The target was a CarD-like/TRCF RNAP-interacting domain-containing protein from Chloroflexota.

Target sequence: MTESQSYSVGDWIVHSQYGIGQLKGVDVKGISGEEINYYRVQTADSTFWVPFDQMDGDKLRPVSTTEEIQLAIDALQKPPQEMSSNFKIRQIRIKEALVGNTPQASAGIIRDLRALQRKKGILNQSERDALRIIKQRLVDEWAIVSDVNTNEVMLKVESLLESH

Starting nanobody (VHH), numbered sequentially along the chain: QVQLQESGGGLVQAGDSLRLSCAASGRTFSKYDMGWFRQAPGKEREFVAGISSTGYIPHYADFVKGRFTISRDNVKNTVYLQMNSLKPEDTAVYYCAALEEGLPIVLRSAYAYWGQGTQVTVSS

Predicted starting complex, target first:
Amino acid sequence: MTESQSYSVGDWIVHSQYGIGQLKGVDVKGISGEEINYYRVQTADSTFWVPFDQMDGDKLRPVSTTEEIQLAIDALQKPPQEMSSNFKIRQIRIKEALVGNTPQASAGIIRDLRALQRKKGILNQSERDALRIIKQRLVDEWAIVSDVNTNEVMLKVESLLESH
Amino acid sequence: QVQLQESGGGLVQAGDSLRLSCAASGRTFSKYDMGWFRQAPGKEREFVAGISSTGYIPHYADFVKGRFTISRDNVKNTVYLQMNSLKPEDTAVYYCAALEEGLPIVLRSAYAYWGQGTQVTVSS
């Protein structure tokens, strides 16, 4: 049945542009006289609405499995890959990570940006903003999957990054 | 490549409404996700509301609390912010901005094009 593959209120989802949020309800919106169903999604500090027919698009996914979180943990522990010395190439990689937004890919860019920060002393504003958002999204998703406090997960992430 | 011009700001009393408009010129307005930001004196520019290029995925900061509505008209190349139940705390310069495709809508450094801003002042 199509309903066995649909989302329910209470489910957690990740949107590549709007972040991780919980389905809080269904709202009906009429446009041109046609009523369309939307999920209302609550993030940590904002709310967005997604039409039902966009829930299976490429910008939105359910929250990761425990196995997918473990892949991210493993990626955090791997030795950092050196970021390019060319800032335009670094910007492209960072933009790809912002758009991609899987736990494993996020872990890799967090690790490598942190290593760049240690080498240079400070990241530029764009790099700092990206690191903050990507790290917070990984922490929030990991906390939800593992049913653990977000502050506790943040400490674990920092500990794993410091082992380098 | 895209030029943005806000209008509709002004001085109003607490509880009043204002409708901000953002007219876009240049190519492919319909491809951009659009956002409204605001900046009060001495504070950093903060996200208020955003809307996808299709006009159907609105996003609001929680401080809005249902008082503001974002919309867009891709025929007129215009984004609107209807602001109801205004409070003195809403006093700020309001900026319209266009987001690079695929980037997070709340990330201000992801916005490639910005308007000049329109002042909204809400007296008590």

All structures and outcomes described here were computed predictions, and none was measured experimentally.

## Candidate 1: L103I

The replacement L103I, in the binder's CDR3, left predicted affinity essentially unchanged. Leucine had rested against the target's helical residues K95 and L98. The β-branched isoleucine lost both contacts but kept the backbone hydrogen bond to target Q17, suggesting that the leucine's packing contributed little. The starting design remained the template.

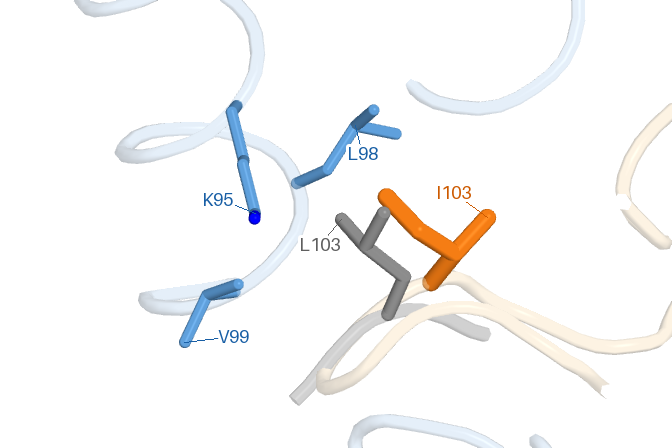
L103I beside target K95, L98 and V99, with the old side chain in gray, the new one in orange and target residues in blue. Throughout, dashed lines are the polar contacts of just the one model drawn; the discussion ignores those that don't recur across predictions.

## Candidate 2: S52R

S52R, in CDR2, produced a much poorer predicted binder and was discarded. The small serine had only grazed target Y18, and with arginine the complex could not be modelled reliably. A long, positively charged side chain may be hard to accommodate there, although no contacts were available to confirm this.

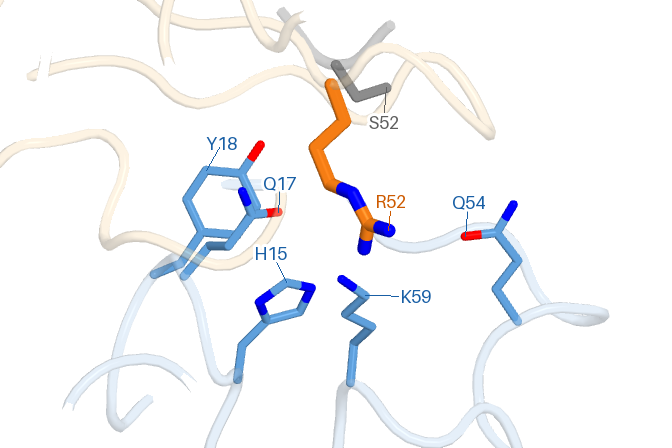
S52R with target H15, Q17, Y18, Q54 and K59.

## Candidate 3: P104E

The CDR3 replacement P104E was expected to reduce affinity and was not kept. Proline had lain against L98 and R137 on the target's helices. Glutamate might in principle have paired with that arginine, but no dependable binding geometry emerged. Loss of the proline's nonpolar contact, or of its restraint on the loop, could account for the result.

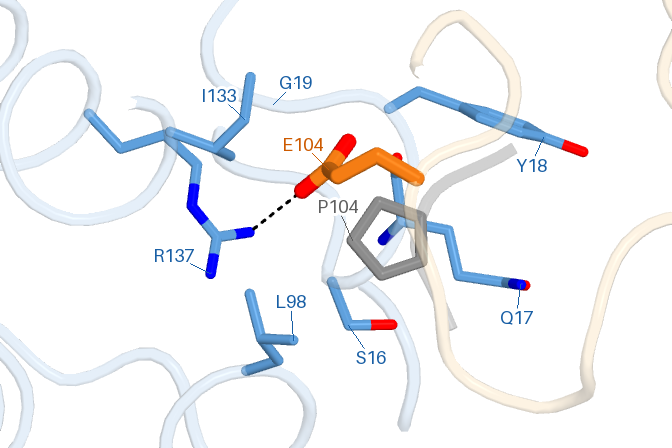
P104E among target residues including Q17, Y18, L98, I133 and R137.

## Candidate 4: L103E

With L103E, the nanobody was neither a better nor a poorer predicted binder, and the template stayed as it was. Glutamate preserved the backbone bond to target Q17 and the packing against target K95, with which it also formed a salt bridge. However, both it and binder L107 lost contact with target L98. The new charge pair may simply have offset the lost hydrophobic packing.

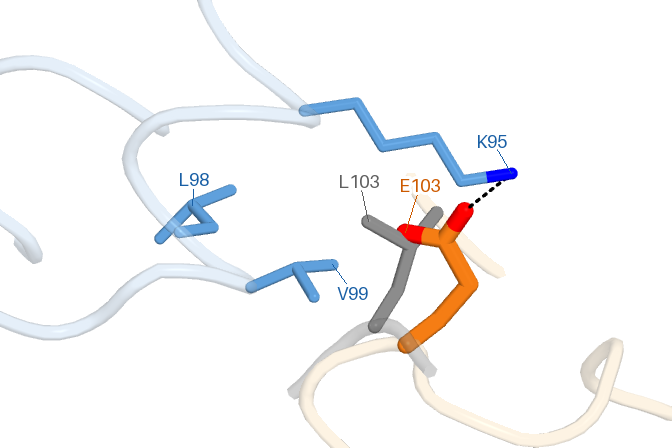
L103E next to target K95, L98 and V99.

## Candidate 5: A110G

A110G, in CDR3, was expected to enhance affinity and was incorporated into the template. Neither alanine nor glycine made a consistent contact with the target. Elsewhere, binder D62 gained a hydrogen bond to target T47, while binder Y56 and P104 lost their packing against target Y38 and R137, respectively. The same shifts had accompanied L103I and L103E, so the contacts did not explain the gain. Glycine may have allowed a more favorable loop conformation.

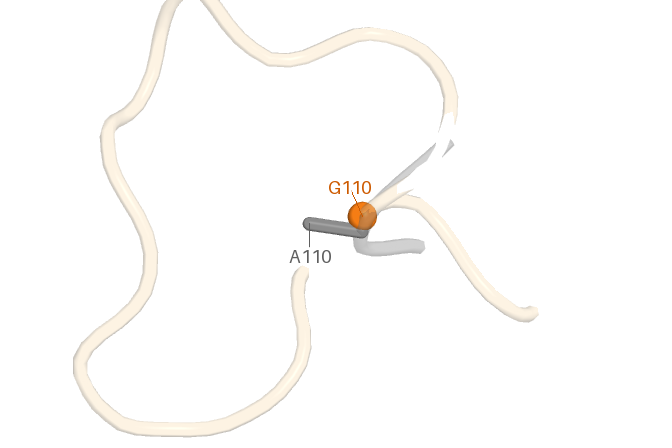
A110G, with no target residue near enough to be drawn.

## Candidate 6: S109D

Introducing S109D into CDR3 gave a poorer predicted binder, so serine was retained. It had sat against D129 on a target helix. Aspartate contacted target S126 and hydrogen-bonded to its backbone, but also brought a negative charge close to target D129, and repulsion plausibly outweighed the new bond. Nearby, binder L107 exchanged its contact with target L98 for one with target I133.

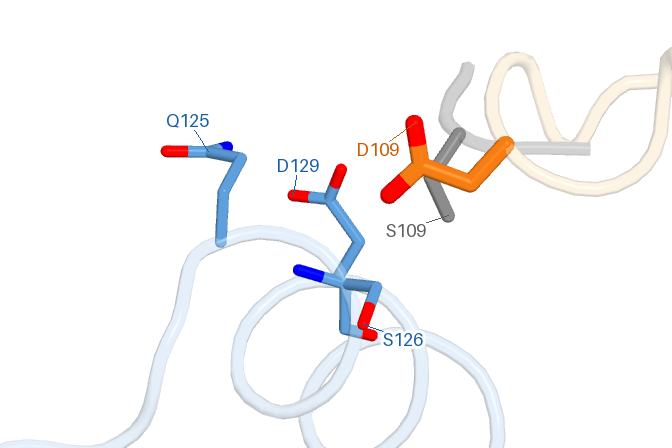
S109D with target Q125, S126 and D129.

## Candidate 7: L103M

The candidate carrying L103M was a better predicted binder and became the template, with A110G retained. The backbone bond to target Q17 persisted, side-chain packing moved from target L98 to K95, and binder P104 regained contact with target R137. Because isoleucine and glutamate had made no difference in the starting design, the benefit may have come from methionine's particular combination of reach, flexibility and nonpolar character.

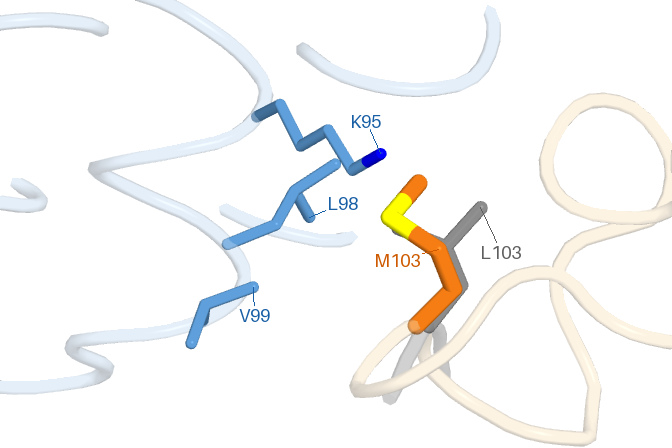
L103M alongside target K95, L98 and V99.

## Candidate 8: D33M, I57D, I105N and L107K

Together, D33M in CDR1, I57D in CDR2, and I105N and L107K in CDR3 were expected to reduce affinity sharply, and none was kept. In the template, D33 had hydrogen-bonded to target Q17, both isoleucines had leaned on target Y18, and L107 had met target L98, D129 and I133. The candidate could not be placed on the target with any certainty. Making three hydrophobic contact residues polar or charged probably disrupted the interface, but no single replacement could be blamed.

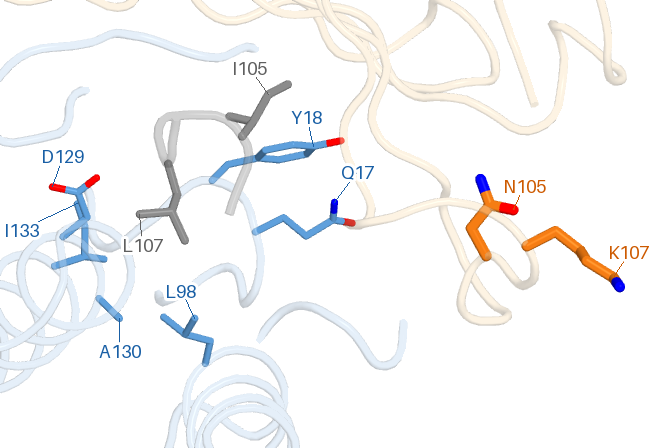
L107K and I105N, laid onto the template's pose, with target Q17, Y18, L98, D129, A130 and I133.

## Candidate 9: S52R

S52R, now made alongside L103M and A110G, again yielded a much poorer predicted binder and was dropped. As before, a serine in marginal contact with target Y18 gave way to an arginine for which no reliable complex was obtained. The repetition suggested a difficulty with arginine at this site that the CDR3 changes could not relieve.

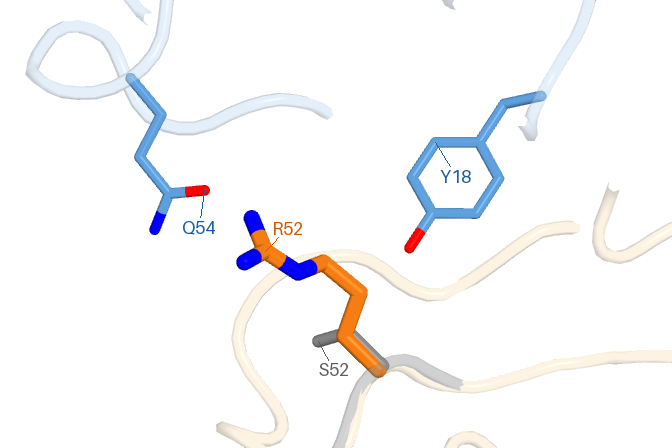
S52R, superimposed on the template's pose, near target Y18 and Q54.

## Candidate 10: P58M

An enhancement in affinity was expected from P58M, in CDR2, which was carried forward. Proline had rested on W49 in a target strand and shared a backbone hydrogen bond with it. Methionine maintained that bond while its side chain reached the target strand residues K29 and Y38 instead. Its length may have let it use the nonpolar surfaces of the lysine chain and tyrosine ring.

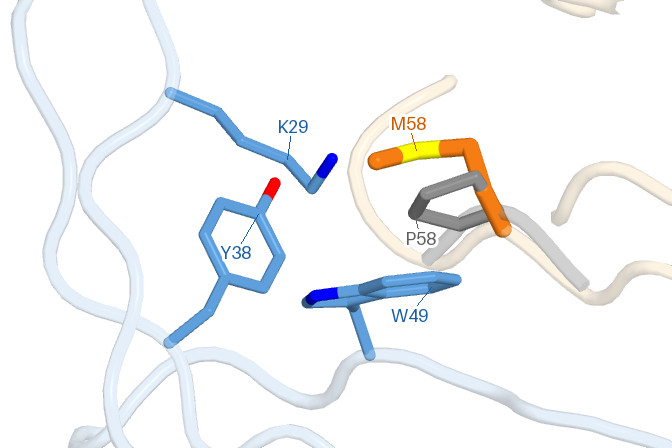
P58M with target K29, Y38 and W49.

## Candidate 11: I57M, H59I, I105F and V106M

Combining I57M and H59I in CDR2 with I105F and V106M in CDR3 gave a better predicted binder, and all four entered the template. Binder M57 kept the contacts with target Y18 and P51 and added V50. Binder I59 occupied the histidine's place against target Y18, S46 and F48, giving up a hydrogen bond to S46.

Binder F105 retained the backbone bond to target Q17 and the contact with Y18, and now also lay against Q17. Binder M106, like the valine before it, only brushed the target, while M58 gained packing against target W49. A fuller hydrophobic enclosure of target Y18 was a plausible explanation, although the individual contributions were not isolated.

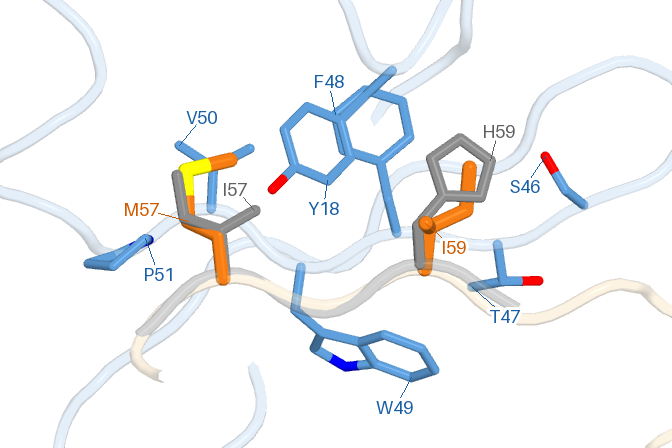
H59I and I57M with target Y18 and the stretch from S46 to P51.

## Candidate 12: S52K, I59T, G102L and P104R

The candidate with S52K and I59T in CDR2 and G102L and P104R in CDR3 was a far poorer predicted binder and was set aside. Binder K52 hydrogen-bonded to target Q17 but approached the like charge of target K59. Binder T59 still met target Y18 and F48, trading its contact with S46 for a bond to the T47 backbone. Binder L102 settled against target V99, and R104 contacted target Q17 where proline had touched L98.

Binder M58, M103 and S109 also lost packing against target W49, K95 and S126, respectively. Charge repulsion at position 52 would fit both S52R results, but removal of P104 or the other replacements could also have contributed.

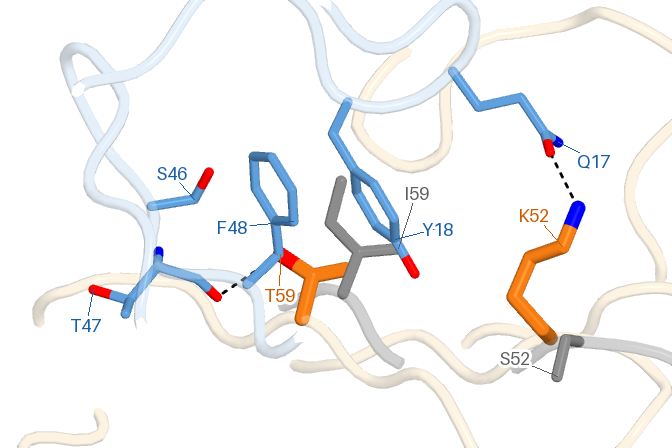
I59T and S52K with target Q17, Y18, S46, T47 and F48.

## Candidate 13: M58P

The reversion M58P had no appreciable effect on predicted affinity, and the template kept methionine. Proline lost the contact with target K29 but preserved both the packing and the backbone bond with target W49. Neighboring binder M57 gained a backbone hydrogen bond to target Y18, which may have compensated. Methionine's earlier advantage therefore appeared to depend on the surrounding residues.

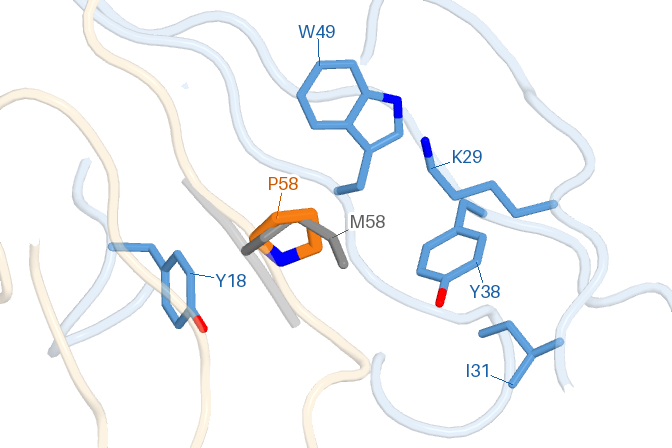
M58P among target Y18, K29, I31, Y38 and W49.

## Candidate 14: D33S

D33S, in CDR1, was expected neither to enhance nor to reduce affinity and was not adopted. The aspartate's hydrogen bond to target Q17 disappeared, and the shorter serine found no lasting partner. Elsewhere, binder R108 came near the similarly charged target R132. The bond from position 33 thus seemed dispensable.

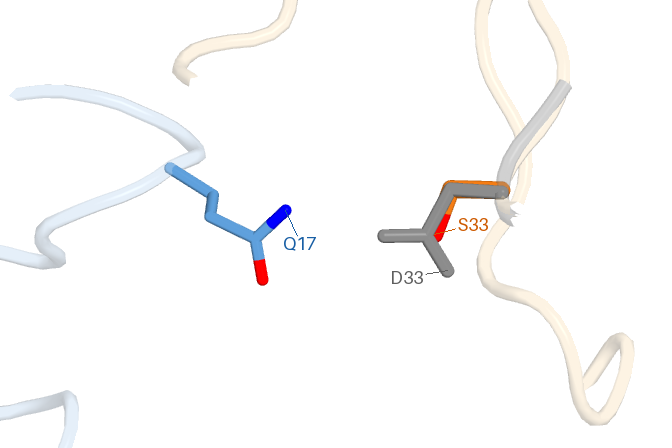
D33S near target Q17.

## Candidate 15: G102T

An equivalent predicted binder resulted from G102T in CDR3, leaving the template unaltered. Glycine had skimmed target Q17 and V99, and threonine extended this glancing contact to target K59 and K95 without packing firmly. Binder S109 gained a hydrogen bond to target D129. Position 102 apparently had room for a small side chain but gained little from one.

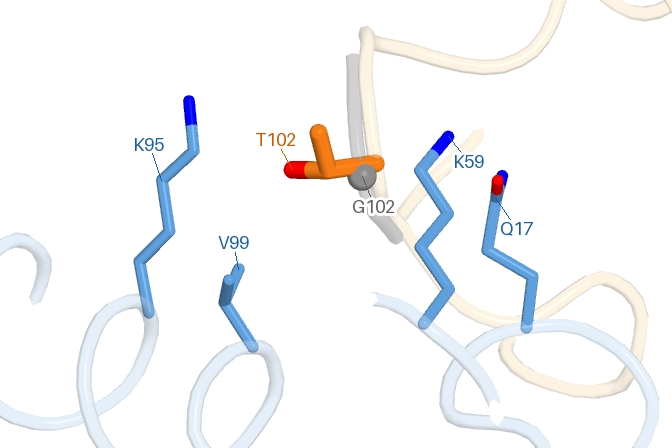
G102T with target Q17, K59, K95 and V99.

## Candidate 16: D33P

Predicted affinity was about the same with D33P, and aspartate stayed in the template. Proline could not reproduce the hydrogen bond to target Q17 and made only slight contact with it. Together with D33S, this suggested that the interface depended little on either the charge or the hydrogen bond of this CDR1 residue.

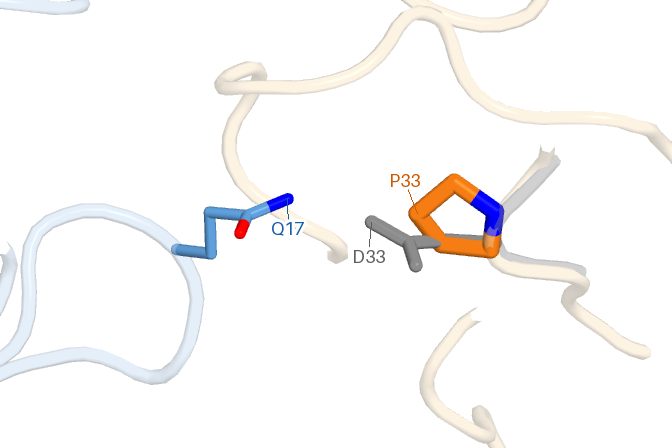
D33P beside target Q17.

## Candidate 17: M57I, I59H, M103L and M106D

Three reversions, M57I, I59H and M103L, combined with the new CDR3 replacement M106D, were expected to reduce affinity greatly and were rejected. Binder I57 held on to target Y18 but lost V50 and P51, while H59 restored the hydrogen bond to target S46. Binder L103 lost contact with target L98, and M58 no longer lay against target W49. Binder D106 placed a carboxylate against the hydrophobic target I133. Thinner packing and the cost of partly burying a charge may both have mattered, but their effects could not be separated.

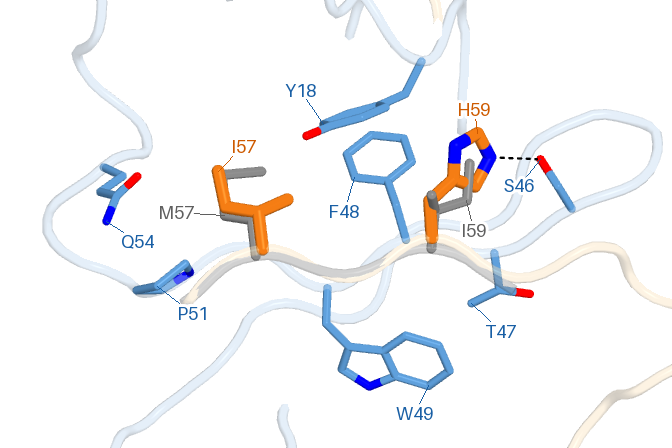
M57I and I59H with target residues including Y18, S46, F48, W49 and P51.

## Final design

The best design was candidate 11, a far better predicted binder than the starting nanobody, with a confidently modelled interface. It carried I57M, P58M, H59I, L103M, I105F, V106M and A110G.

Final sequence: QVQLQESGGGLVQAGDSLRLSCAASGRTFSKYDMGWFRQAPGKEREFVAGISSTGYMMIYADFVKGRFTISRDNVKNTVYLQMNSLKPEDTAVYYCAALEEGMPFMLRSGYAYWGQGTQVTVSS

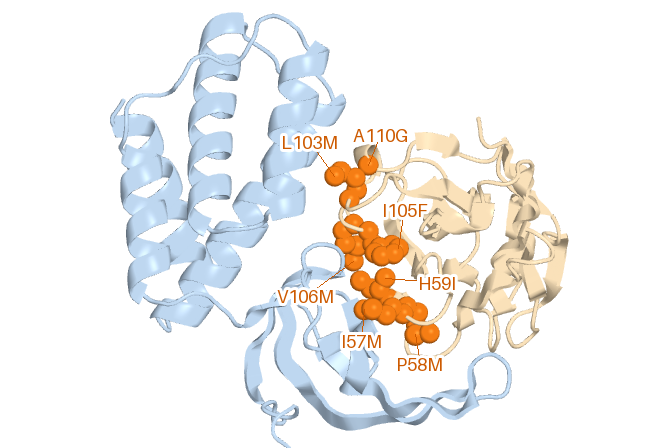
The whole final complex, with the target in pale blue, the binder in pale orange and side chains that differ from the start as orange spheres.

## What the predictions favored

The modelled interface rested on backbone hydrogen bonds from binder positions 58, 60 and 62 to target W49, T47 and D45, respectively, and from binder positions 103 and 105 to Q17 in a target loop. Binder Y56 and the framework residues Y60 and D62 made further contacts but were never replaced, so their requirements remained untested.

Around these bonds, the predictions favored hydrophobic side chains on target Y18 and the F48 to P51 strand: methionine at binder position 57, isoleucine at 59 and phenylalanine at 105, supported only as a group with M106. Methionine was also preferred at 103, against target K95 and L98, as were proline at 104 and glycine at the noncontacting position 110. Either methionine or proline served at 58 in the final background, and positions 33 and 102 tolerated the small side chains tried.

The predictions disfavored a long, positively charged residue in place of binder S52, glutamate at 104, and aspartate at 109 beside target D129. On the weaker evidence of combined replacements, they also argued against polar or charged residues at binder positions 57, 105, 106 and 107. An added hydrogen bond or salt bridge was not by itself enough to enhance predicted affinity, which appeared to benefit more from nonpolar packing that left the backbone pairing intact.